Biochemist: Let's start with the surface that our 76-residue minibinder covers on the 30 kDa subunit of an archaeal NADH dehydrogenase (ubiquinone), or perhaps one domain of it. What does that surface offer?
Target sequence: MKTEDVINMIKKRIDCEINIKEIPCGLKKIKRTNIFVNIKREDFRKFMDLLFEIQDYPHFAVISVTDLGEDMELLYHFTIDYGKQNDEKTISLRVKLPKNDLRIETITDLIPGAMISEREIHEMVGVDFIGLEDTRHFFLPENWPEGKYPWRRDETFPSEMLNKLYETWKEDDKDE
Starting binder sequence: GIEYIDIRKRRGGRLYIIRVIIETDDRRTIISLITPTNNNKRRRRRNIERFLDVIEVVLNEEGLELDEELFRRIEK

The two are predicted to dock like this:
């Protein structure tokens, strides 16, 4: 599918900002097409459904999380036409959440493989992924204090507790 | 720039985790690849390639580049 066709399908359904970049990647600096889509949280689920209309099984890469101060920004990275050398495109879906209302719908109903990423972000940042089945701690100790988020840049950042957290992770690594 | 990279096995060696933290004066971005250790070499390479592409995207948004040493450290 051509990049222009993807953009037209999105803009037909959703009022959003789309920017296209050709980004040189890797040591060979091979340019890859990246489609940035900026949406409001209320359109997030509609976009996810539309993505599966564009392609039945888009490849989910990761979610990147950015602390912007007053907002947390989630950037969902998908690849369509994966493995098709000349047609492969990355879609980076950007959604801002205000820190006083960190809620967004889970995508695990569409992409079960995203569950561990959502659980990690829930633990480390405090995002409530609505519909996420299991939100018990997976990476942090069970007795980790409420309201302390290691990936934030605010008063919830547990600078004095980080050494203890690293010691706990060292014990888990020994279980190999 | 890039402040932290953590590459390790977790949860009894069943998960392979690569975490990259990118920090600038006014923001902090975290990108975390979590993948099962039992992936075959071809699948693992593809997962790492996609992860590196994401890192390049995030760095480009900040006006930064991924240097060769860091790229090779993550790639292996």
């Amino acid at each position: 599918m051509k990049t222009e066709d993807v953009i037209n399908m999105i803009k037909k359904r959703i009022d959003c900002e789309i920017n296209i970049k050709e980004i040189p990647c890797g040591l060979k600096k091979i340019k890859r097409t990246n489609i940035f889509v900026n949406i409001k949280r209320e359109d997030f689920r509609k976009f996810m459904d539309l993505l599966f209309e564009i392609q039945d099984y888009p490849h989910f890469a990761v979610i990147s999380v950015t602390d912007l101060g007053e907002d947390m920004e989630l950037l969902y990275h998908f690849t369509i036409d994966y493995g098709k050398q000349n047609d492969e495109k990355t879609i980076s879906l950007r959604v801002k959440l205000p820190k006083n209302d960190l809620r967004i719908e889970t995508i695990t109903d569409l992409i079960p493989g995203a569950m561990i990423s959502e659980r990690e972000i829930h633990e480390m940042v405090g995002v409530d992924f609505i519909g996420l089945e299991d939100t018990r701690h997976f990476f942090l100790p069970e007795n980790w204090p409420e309201g302390k988020y290691p990936w934030r840049r605010d008063e919830t950042f547990p600078s004095e507790m980080l050494n203890k957290l690293y010691e706990t992770w060292k014990e888990d690594d020994k279980d190999e | 720039g890039i402040e932290y990279i953590d590459i390790r096995k977790r949860r009894g060696g069943r998960l392979y985790i690569i975490r990259v933290i990118i920090e600038t004066d006014d923001r902090r971005t975290i990108i975390s690849l979590i993948t099962p250790t039992n992936n075959n070499k071809r699948r693992r390479r593809r997962n790492i390639e996609r992860f590196l592409d994401v890192i390049e995207v995030v760095l480009n948004e900040e006006g930064l580049e991924l240097d060769e040493e860091l790229f090779r450290r993550i790639e292996k």

Structural biologist: It offers three kinds of ground. The target has an exposed strand edge, where binder R28 and I30 pair backbone to backbone with target D67 and V65. It has nonpolar patches, one around target I23, F36, V62 and H77 and another around I116, F138, F139 and W151. Charged target residues such as R32, E88, E120 and R153 lie between and around them. The binder lays a sheet and its first helix across all this, and its second helix reaches target L27. Keep in mind that the poses and the binding effects alike are computed from models, and nobody has tested them in the laboratory.

Biochemist: The first mutant combines L15->A, E56->Y and F71->S. In the binder, L15 sits against target F138, E56 touches target C25 and its side chain hydrogen-bonds to the backbone of G26, and F71 covers target G26 and L27. Do these edits confer improved predicted recognition of the target?

Structural biologist: No; recognition is predicted to worsen. A15 no longer reaches the target, Y56 keeps C25 and G26 but loses the hydrogen bond, and S71 holds only L27. Shrinking two nonpolar side chains probably costs contact, though the three edits can't be separated. The starting binder remains the working design.

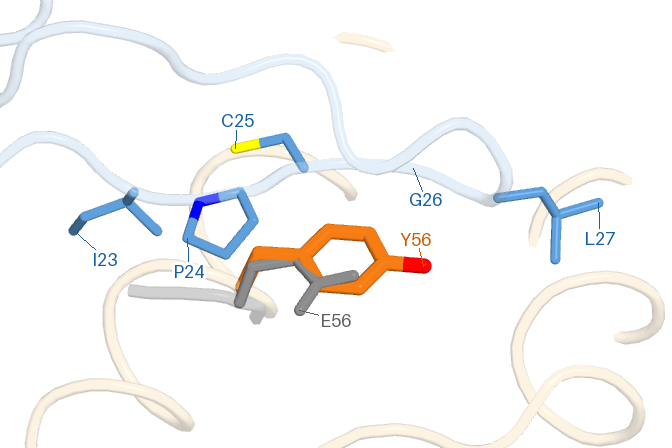
Close-up of E56->Y, with the old side chain in gray, the new one in orange, and target residues I23, P24, C25, G26 and L27 in blue. Each close-up shows one of several predicted models, with close polar atoms joined by dashes; the text follows the consensus of the predictions, so the two can differ.

Biochemist: Next come Y4->E, R28->A and I34->F. Binder Y4 only grazes target Y166. R28 pairs with target D67 through its backbone, while its side chain hydrogen-bonds to the backbone of R152 and lies on R153. I34 nestles against target I116, E120 and F139. Is this mutant predicted to bind less well than the working design?

Structural biologist: Yes, less well, by prediction. E4 makes no lasting contact, and A28 merely skims its target neighbors, with both hydrogen bonds gone. F34 keeps its partners and adds target S117. Alanine has no polar group to replace arginine's side-chain bond, which may contribute, but the edits came as a set. The working design stays put.

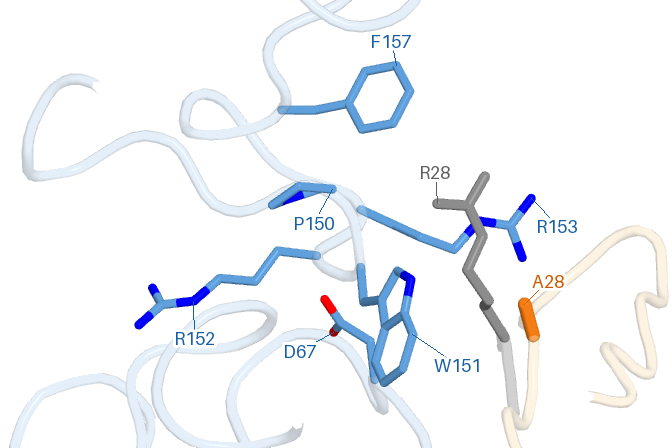
Close-up of R28->A beside target residues D67, P150, W151, R152, R153 and F157.

Biochemist: Now R10->Y with I30->Y. Binder R10 lies on target W169 and forms a salt bridge with D173. I30, in the central strand, pairs with the backbone of target V65 and rests on W151. Could these edits weaken the predicted interaction?

Structural biologist: Unlikely; it should stay similar in the models. Y10 moves to target F138 and F139 and its side chain hydrogen-bonds to the backbone of F138, while Y30 keeps both of I30's partners. Elsewhere, binder E23 loses its salt bridge with target R153. The new aromatic contacts may offset the lost charge pairs. The mutant isn't carried forward.

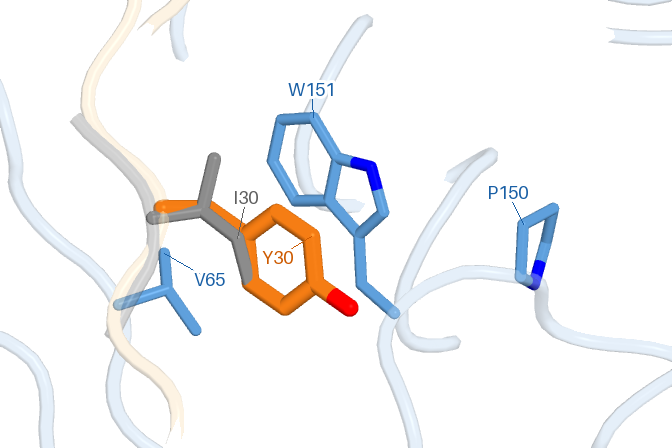
Close-up of I30->Y beside target residues V65, P150 and W151.

Biochemist: What about D26->S, R28->K and N60->D together? Binder D26 brushes target D67, L68 and R153. R28 has the contacts we just described, and N60 touches target I23. Do the edits confer improved predicted recognition?

Structural biologist: No; recognition is predicted to be essentially unaffected. S26 gains a backbone hydrogen bond to target R153. K28 keeps the backbone pairing with D67 and touches W151 and R153, but loses the bond to R152's backbone. D60 forms a salt bridge with target K21. That new pairing of opposite charges may balance the loss at position 28. The working design is unchanged.

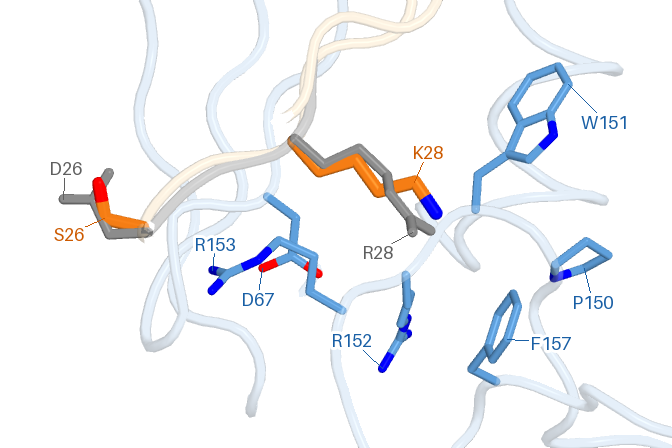
Close-up of R28->K and D26->S beside target residues D67, P150, W151, R152, R153 and F157.

Biochemist: The next mutant has R10->F and I30->T. Again, binder R10 starts on target W169 with a salt bridge to D173, and I30 pairs with V65 and sits on W151. Is it predicted to bind less well than the working design?

Structural biologist: No, about as well, by prediction. F10 settles on target F138, F139 and D172, and T30 retains the V65 pairing and the W151 contact. Binder R8 loses its salt bridge with target D173. Nonpolar contact from the phenylalanine may make up for the missing charge pairs. We keep the same working design.

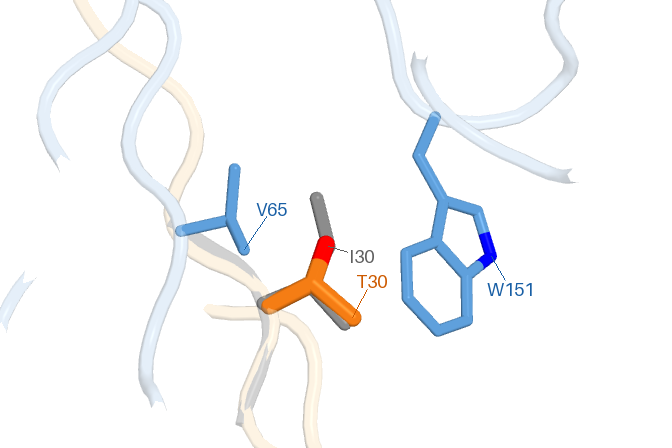
Close-up of I30->T beside target residues V65 and W151.

Biochemist: Here's a single edit, G12->A, in the first strand. Binder G12 has no lasting contact with the target. Could the edit weaken the predicted interaction?

Structural biologist: Unlikely; it should strengthen it, and by a large margin in the predictions. A12 now touches target F138. Nearby, binder L15 reaches target I116, and in the first helix D53 reaches C25 and E56 forms a salt bridge with K29. Some contacts disappear, including R8's salt bridge with D173. The added methyl gives F138 a nonpolar partner, but that small contact alone hardly explains so large a gain. This mutant becomes the working design.

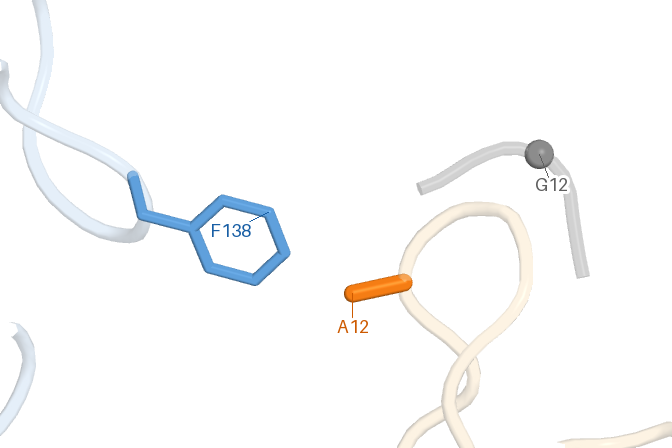
Close-up of G12->A beside target residue F138, with the old binder laid onto the new pose.

Biochemist: With A12 in place, take Y4->N. Binder Y4 now just brushes target K174. Does the edit confer improved predicted recognition?

Structural biologist: No; recognition is predicted to be much the same. N4 has no lasting target contact, while binder V57 picks up target N34 and F71 picks up G26. Y4 had little contact to lose, which probably explains the small effect. The edit is left behind.

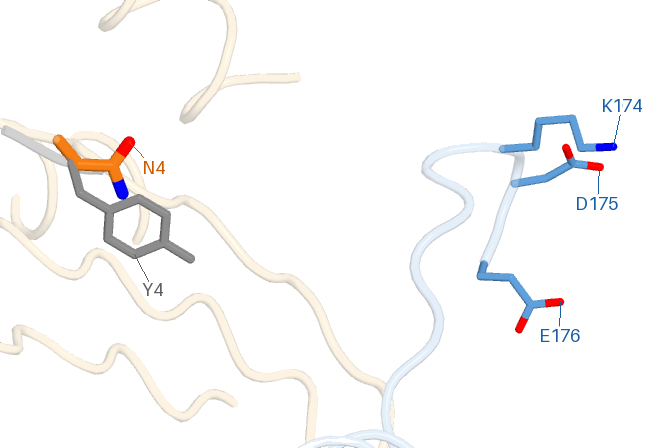
Close-up of Y4->N beside target residues K174, D175 and E176.

Biochemist: Next, T29->L and R72->M. Binder T29 hydrogen-bonds to target T66 and lies against it, and R72 in the second helix covers target L27. Is this mutant predicted to bind less well than the working design?

Structural biologist: Yes, less well, by prediction. L29 still touches target T66 but makes no hydrogen bond, and M72 loses L27. Leucine's side chain can't hydrogen-bond, so the lost bond is a plausible part of the cost, but the second edit may share the blame. The working design holds.

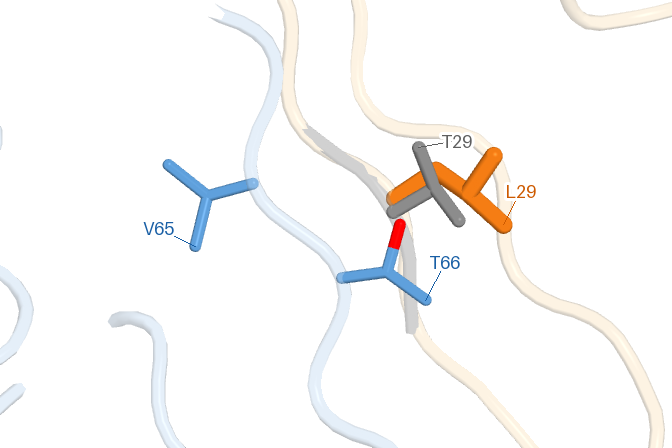
Close-up of T29->L beside target residues V65 and T66.

Biochemist: Now R27->F with R72->A. Binder R27 lies along target T66 and L68, and R72 again covers L27. Could these edits weaken the predicted interaction?

Structural biologist: Yes, they likely weaken it, according to the models. F27 keeps T66 but gives up L68, and A72 no longer reaches L27. A new backbone hydrogen bond from binder T24 to target R153 evidently doesn't compensate. Alanine is probably too short to replace arginine's reach, though the pair doesn't show which edit matters more. Neither is kept.

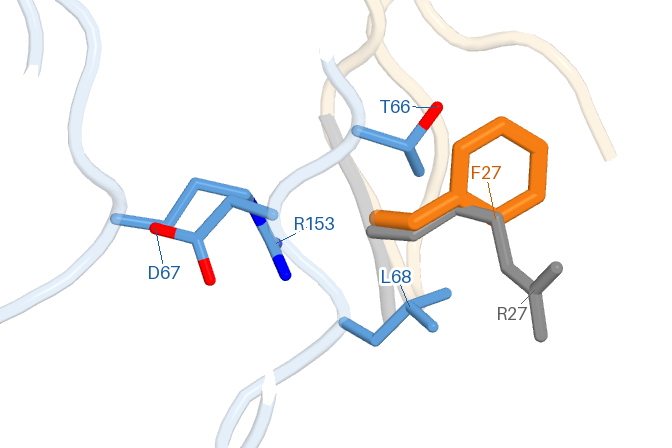
Close-up of R27->F beside target residues T66, D67, L68 and R153.

Biochemist: The next set is Y4->W, R8->K and F71->W. Binder Y4 skims target K174, R8 touches Y166, W169 and E171, and F71 lies on L27. Do the edits confer improved predicted recognition?

Structural biologist: No; recognition is predicted to worsen. W4 finds no lasting contact, and W71 still covers target L27. K8 keeps Y166 and W169 but now sits close to target K170, a residue of the same charge. Repulsion there may contribute, though the set can't isolate it. The working design stays as it was.

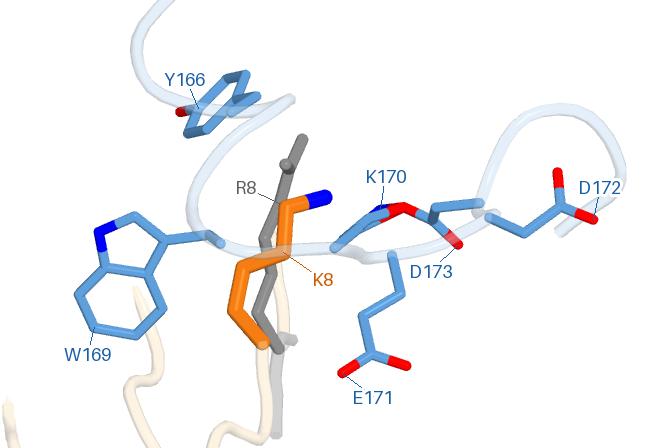
Close-up of R8->K beside target residues Y166, W169, K170, E171, D172 and D173.

Biochemist: Now D25->P and I30->A. Binder D25, in a loop, makes a backbone hydrogen bond to target R153. I30 still pairs with V65 and rests on W151. Is this mutant predicted to bind less well than the working design?

Structural biologist: No, it is predicted to bind better. P25 and A30 keep the contacts of the residues they replace, so the edited positions don't explain the gain. Around them, binder I21 reaches target W151, and R28 gains R152 and F157 while no longer crowding the like charge of R153. Relief of that repulsion may help. Both edits are carried forward together, without separate credit.

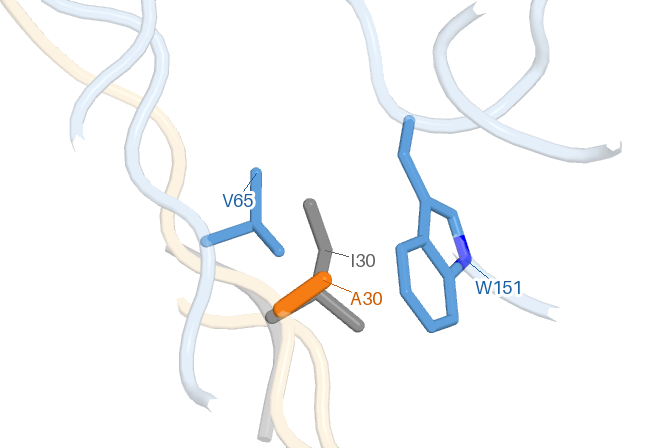
Close-up of I30->A beside target residues V65 and W151.

Biochemist: On that new working design, we have I17->V, E56->D and V57->I. Binder I17 touches target F139 and W169. E56 touches C25, hydrogen-bonds to G26's backbone and forms a salt bridge with K29. V57 fills the space by I23, N34 and F36. Could the edits weaken the predicted interaction?

Structural biologist: Unlikely; together they should strengthen it, by prediction. All three new side chains keep the old partners. Binder I34 gains target S117, while contacts from I21, E68 and F71 are lost. The swaps preserve charge or nonpolar character, which fits the retained contacts, but the contacts don't explain the improvement. All three edits enter the working design.

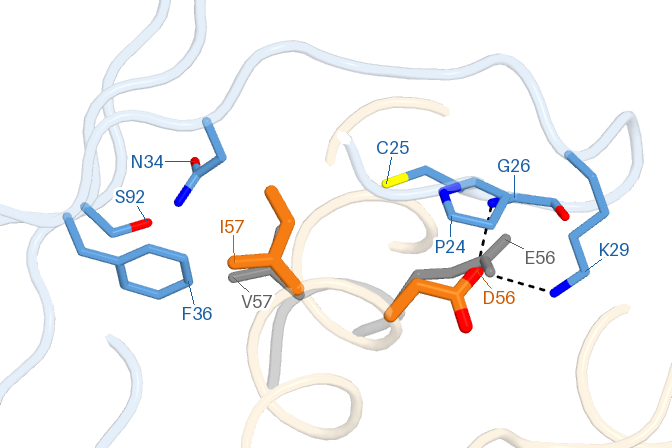
Close-up of V57->I and E56->D beside target residues P24, C25, G26, K29, N34, F36 and S92.

Biochemist: What about G63->D? Binder G63 is in the loop between the helices and has no lasting target contact. Does the edit confer improved predicted recognition?

Structural biologist: No; recognition is predicted to be unaffected. D63 doesn't make a lasting contact either. The added charge is probably too far from the target to matter much. The working design keeps its glycine.

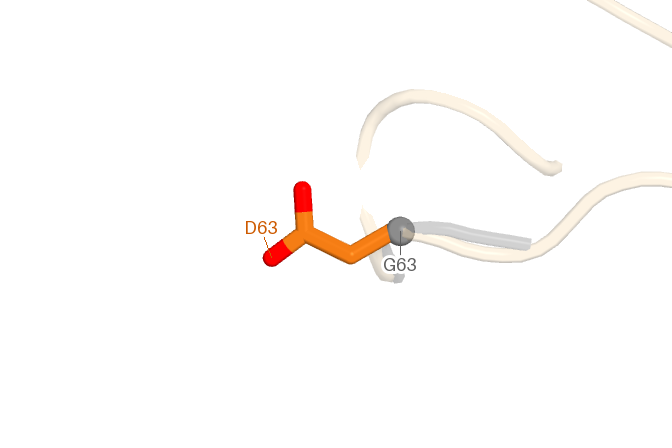
Close-up of G63->D, with no target residue close enough to be drawn.

Biochemist: Then R10->Y, R19->T and V54->I. Binder R10 lies on target W169. R19 has a salt bridge with E120, a hydrogen bond to Y166, and contacts with W151 and W169. V54 touches V62 and H77. Is this mutant predicted to bind less well than the working design?

Structural biologist: No, about as well, by prediction. Y10 keeps W169 and I54 keeps both partners, but T19 retains only W151. Elsewhere, binder D6 hydrogen-bonds to target Y166 and N60 to K21. Those new polar contacts may offset what the shorter, uncharged T19 gives up. The edits are set aside.

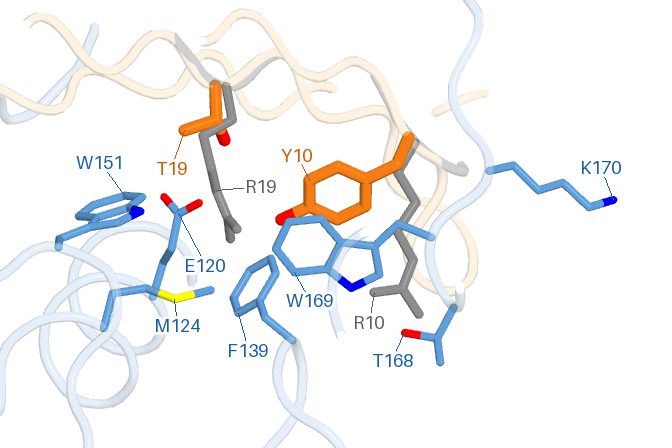
Close-up of R19->T and R10->Y beside target residues E120, M124, F139, W151, T168, W169 and K170.

Biochemist: Next, L15->Y, D53->N and V54->I. Binder L15 touches target I116 and F138. D53 touches C25 and R32, with a salt bridge to R32, and V54 touches V62 and H77. Could these edits weaken the predicted interaction?

Structural biologist: Unlikely; it should stay similar in the models. Y15 and I54 hold the old contacts. N53 keeps C25 but loses R32, as an uncharged side chain can't form a salt bridge. Binder I31 and F51 both gain target V62, which may compensate. The working design is unchanged.

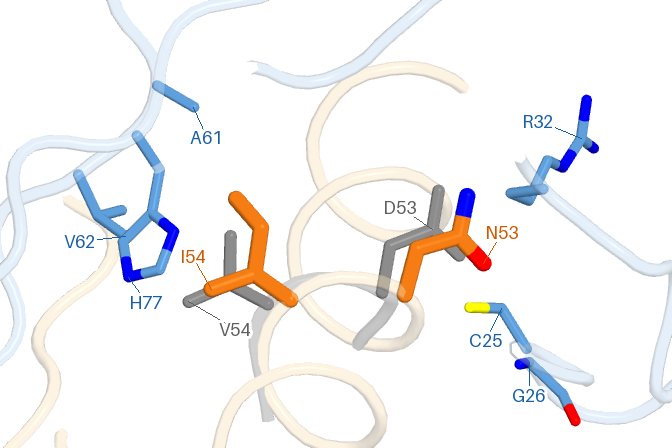
Close-up of D53->N and V54->I beside target residues C25, G26, R32, A61, V62 and H77.

Biochemist: Let's revisit R8->K, now with L70->Y. Binder R8 touches target Y166, W169 and E171 and forms a salt bridge with E171. L70 only brushes D175. Do the edits confer improved predicted recognition?

Structural biologist: No; recognition is predicted to stay level. K8 keeps Y166 and W169 but loses E171, and Y70 has no lasting contact. In the second helix, binder E68 regains target L27 and F71 regains G26, which may offset the lost charge pair. The mutant is not adopted.

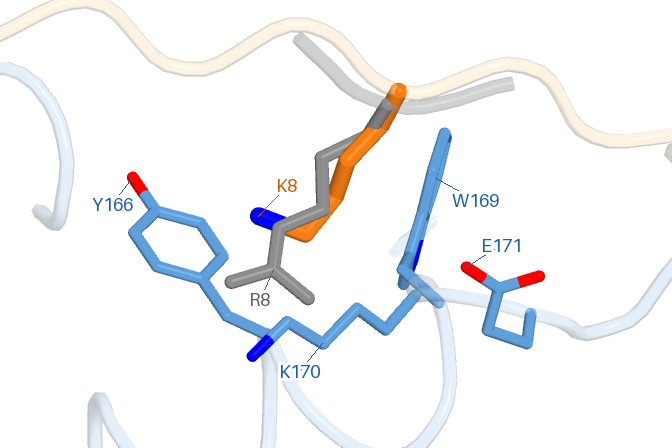
Close-up of R8->K beside target residues Y166, W169, K170 and E171.

Biochemist: How about V54->I with D67->S? Binder V54 touches target V62 and H77, while the binder's own D67 sits in a loop away from the target. Is the mutant predicted to bind less well than the working design?

Structural biologist: No, about as well, by prediction. I54 keeps both partners, and S67 stays out of contact. Binder R10 gains a side-chain hydrogen bond to the backbone of target F139, while D53 loses some contact with R32. Valine and isoleucine are both nonpolar and close in size, so a small effect is plausible. Neither edit is kept.

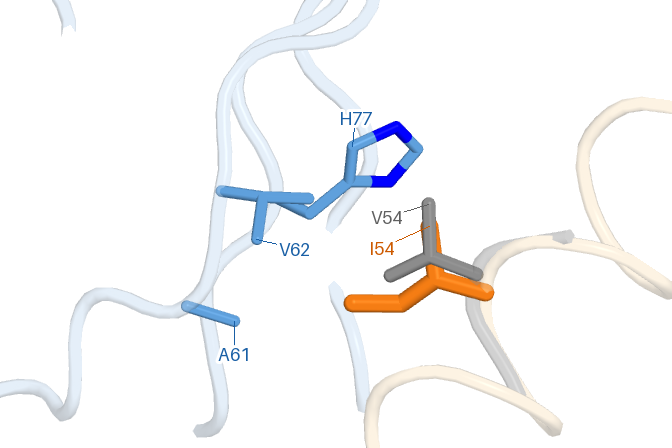
Close-up of V54->I beside target residues A61, V62 and H77.

Biochemist: And R27->K? Binder R27 lies along target T66 and L68. Could the edit weaken the predicted interaction?

Structural biologist: Unlikely; it should stay similar, by prediction. K27 keeps both contacts. Lysine is also long and positively charged, which probably makes it a fair stand-in. The working design keeps its arginine.

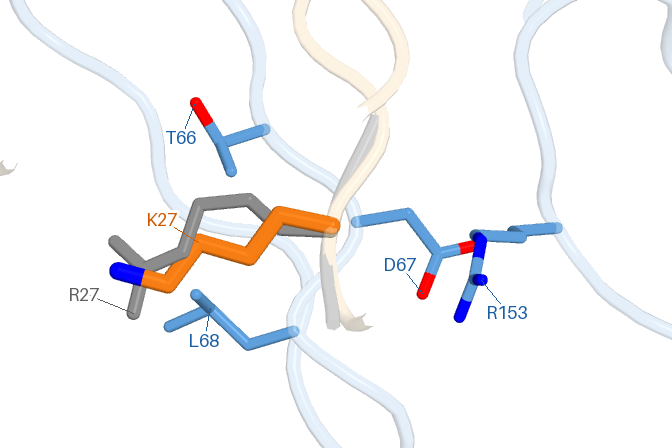
Close-up of R27->K beside target residues T66, D67, L68 and R153.

Biochemist: So which design comes out on top?

Structural biologist: The working design, which carries G12->A, I17->V, D25->P, I30->A, E56->D and V57->I. It is predicted to bind far better than the starting binder.
Final binder sequence: GIEYIDIRKRRAGRLYVIRVIIETPDRRTAISLITPTNNNKRRRRRNIERFLDVIDIVLNEEGLELDEELFRRIEK

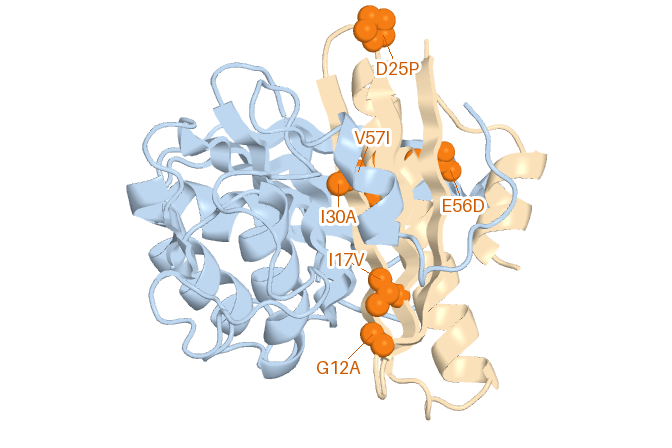
The whole final complex, with the target in pale blue, the binder in pale orange, and the side chains that differ from the start as orange spheres.

Biochemist: What does this target want from a binder?

Structural biologist: The predictions favor a strand that pairs with target V65 and D67. Within it, position 28 suits a long, positive side chain, and 27 accepts arginine or lysine. Threonine at 29 can bond to target T66. Position 30 is tolerant: tyrosine and threonine appeared in mutants that held level, and alanine in one that improved.

Facing target F138, alanine at 12 is the clearest single gain. Position 15 seems to want a sizable side chain, leucine or tyrosine. On the first helix, an acid at 56 suits target K29 and the backbone of G26, while valine or isoleucine suits 54 and 57. On the second, F71 and R72 cover target L27.

As for what to avoid, the predictions caution against stripping the side chain at 28, or trading away T29's hydrogen bond or the L27 cover. Those warnings come from combined edits, so they remain tentative. Lysine at 8 is ambiguous, since it appeared in one weaker mutant and one that held level. Edits at 63 and 67, away from the target, promise little.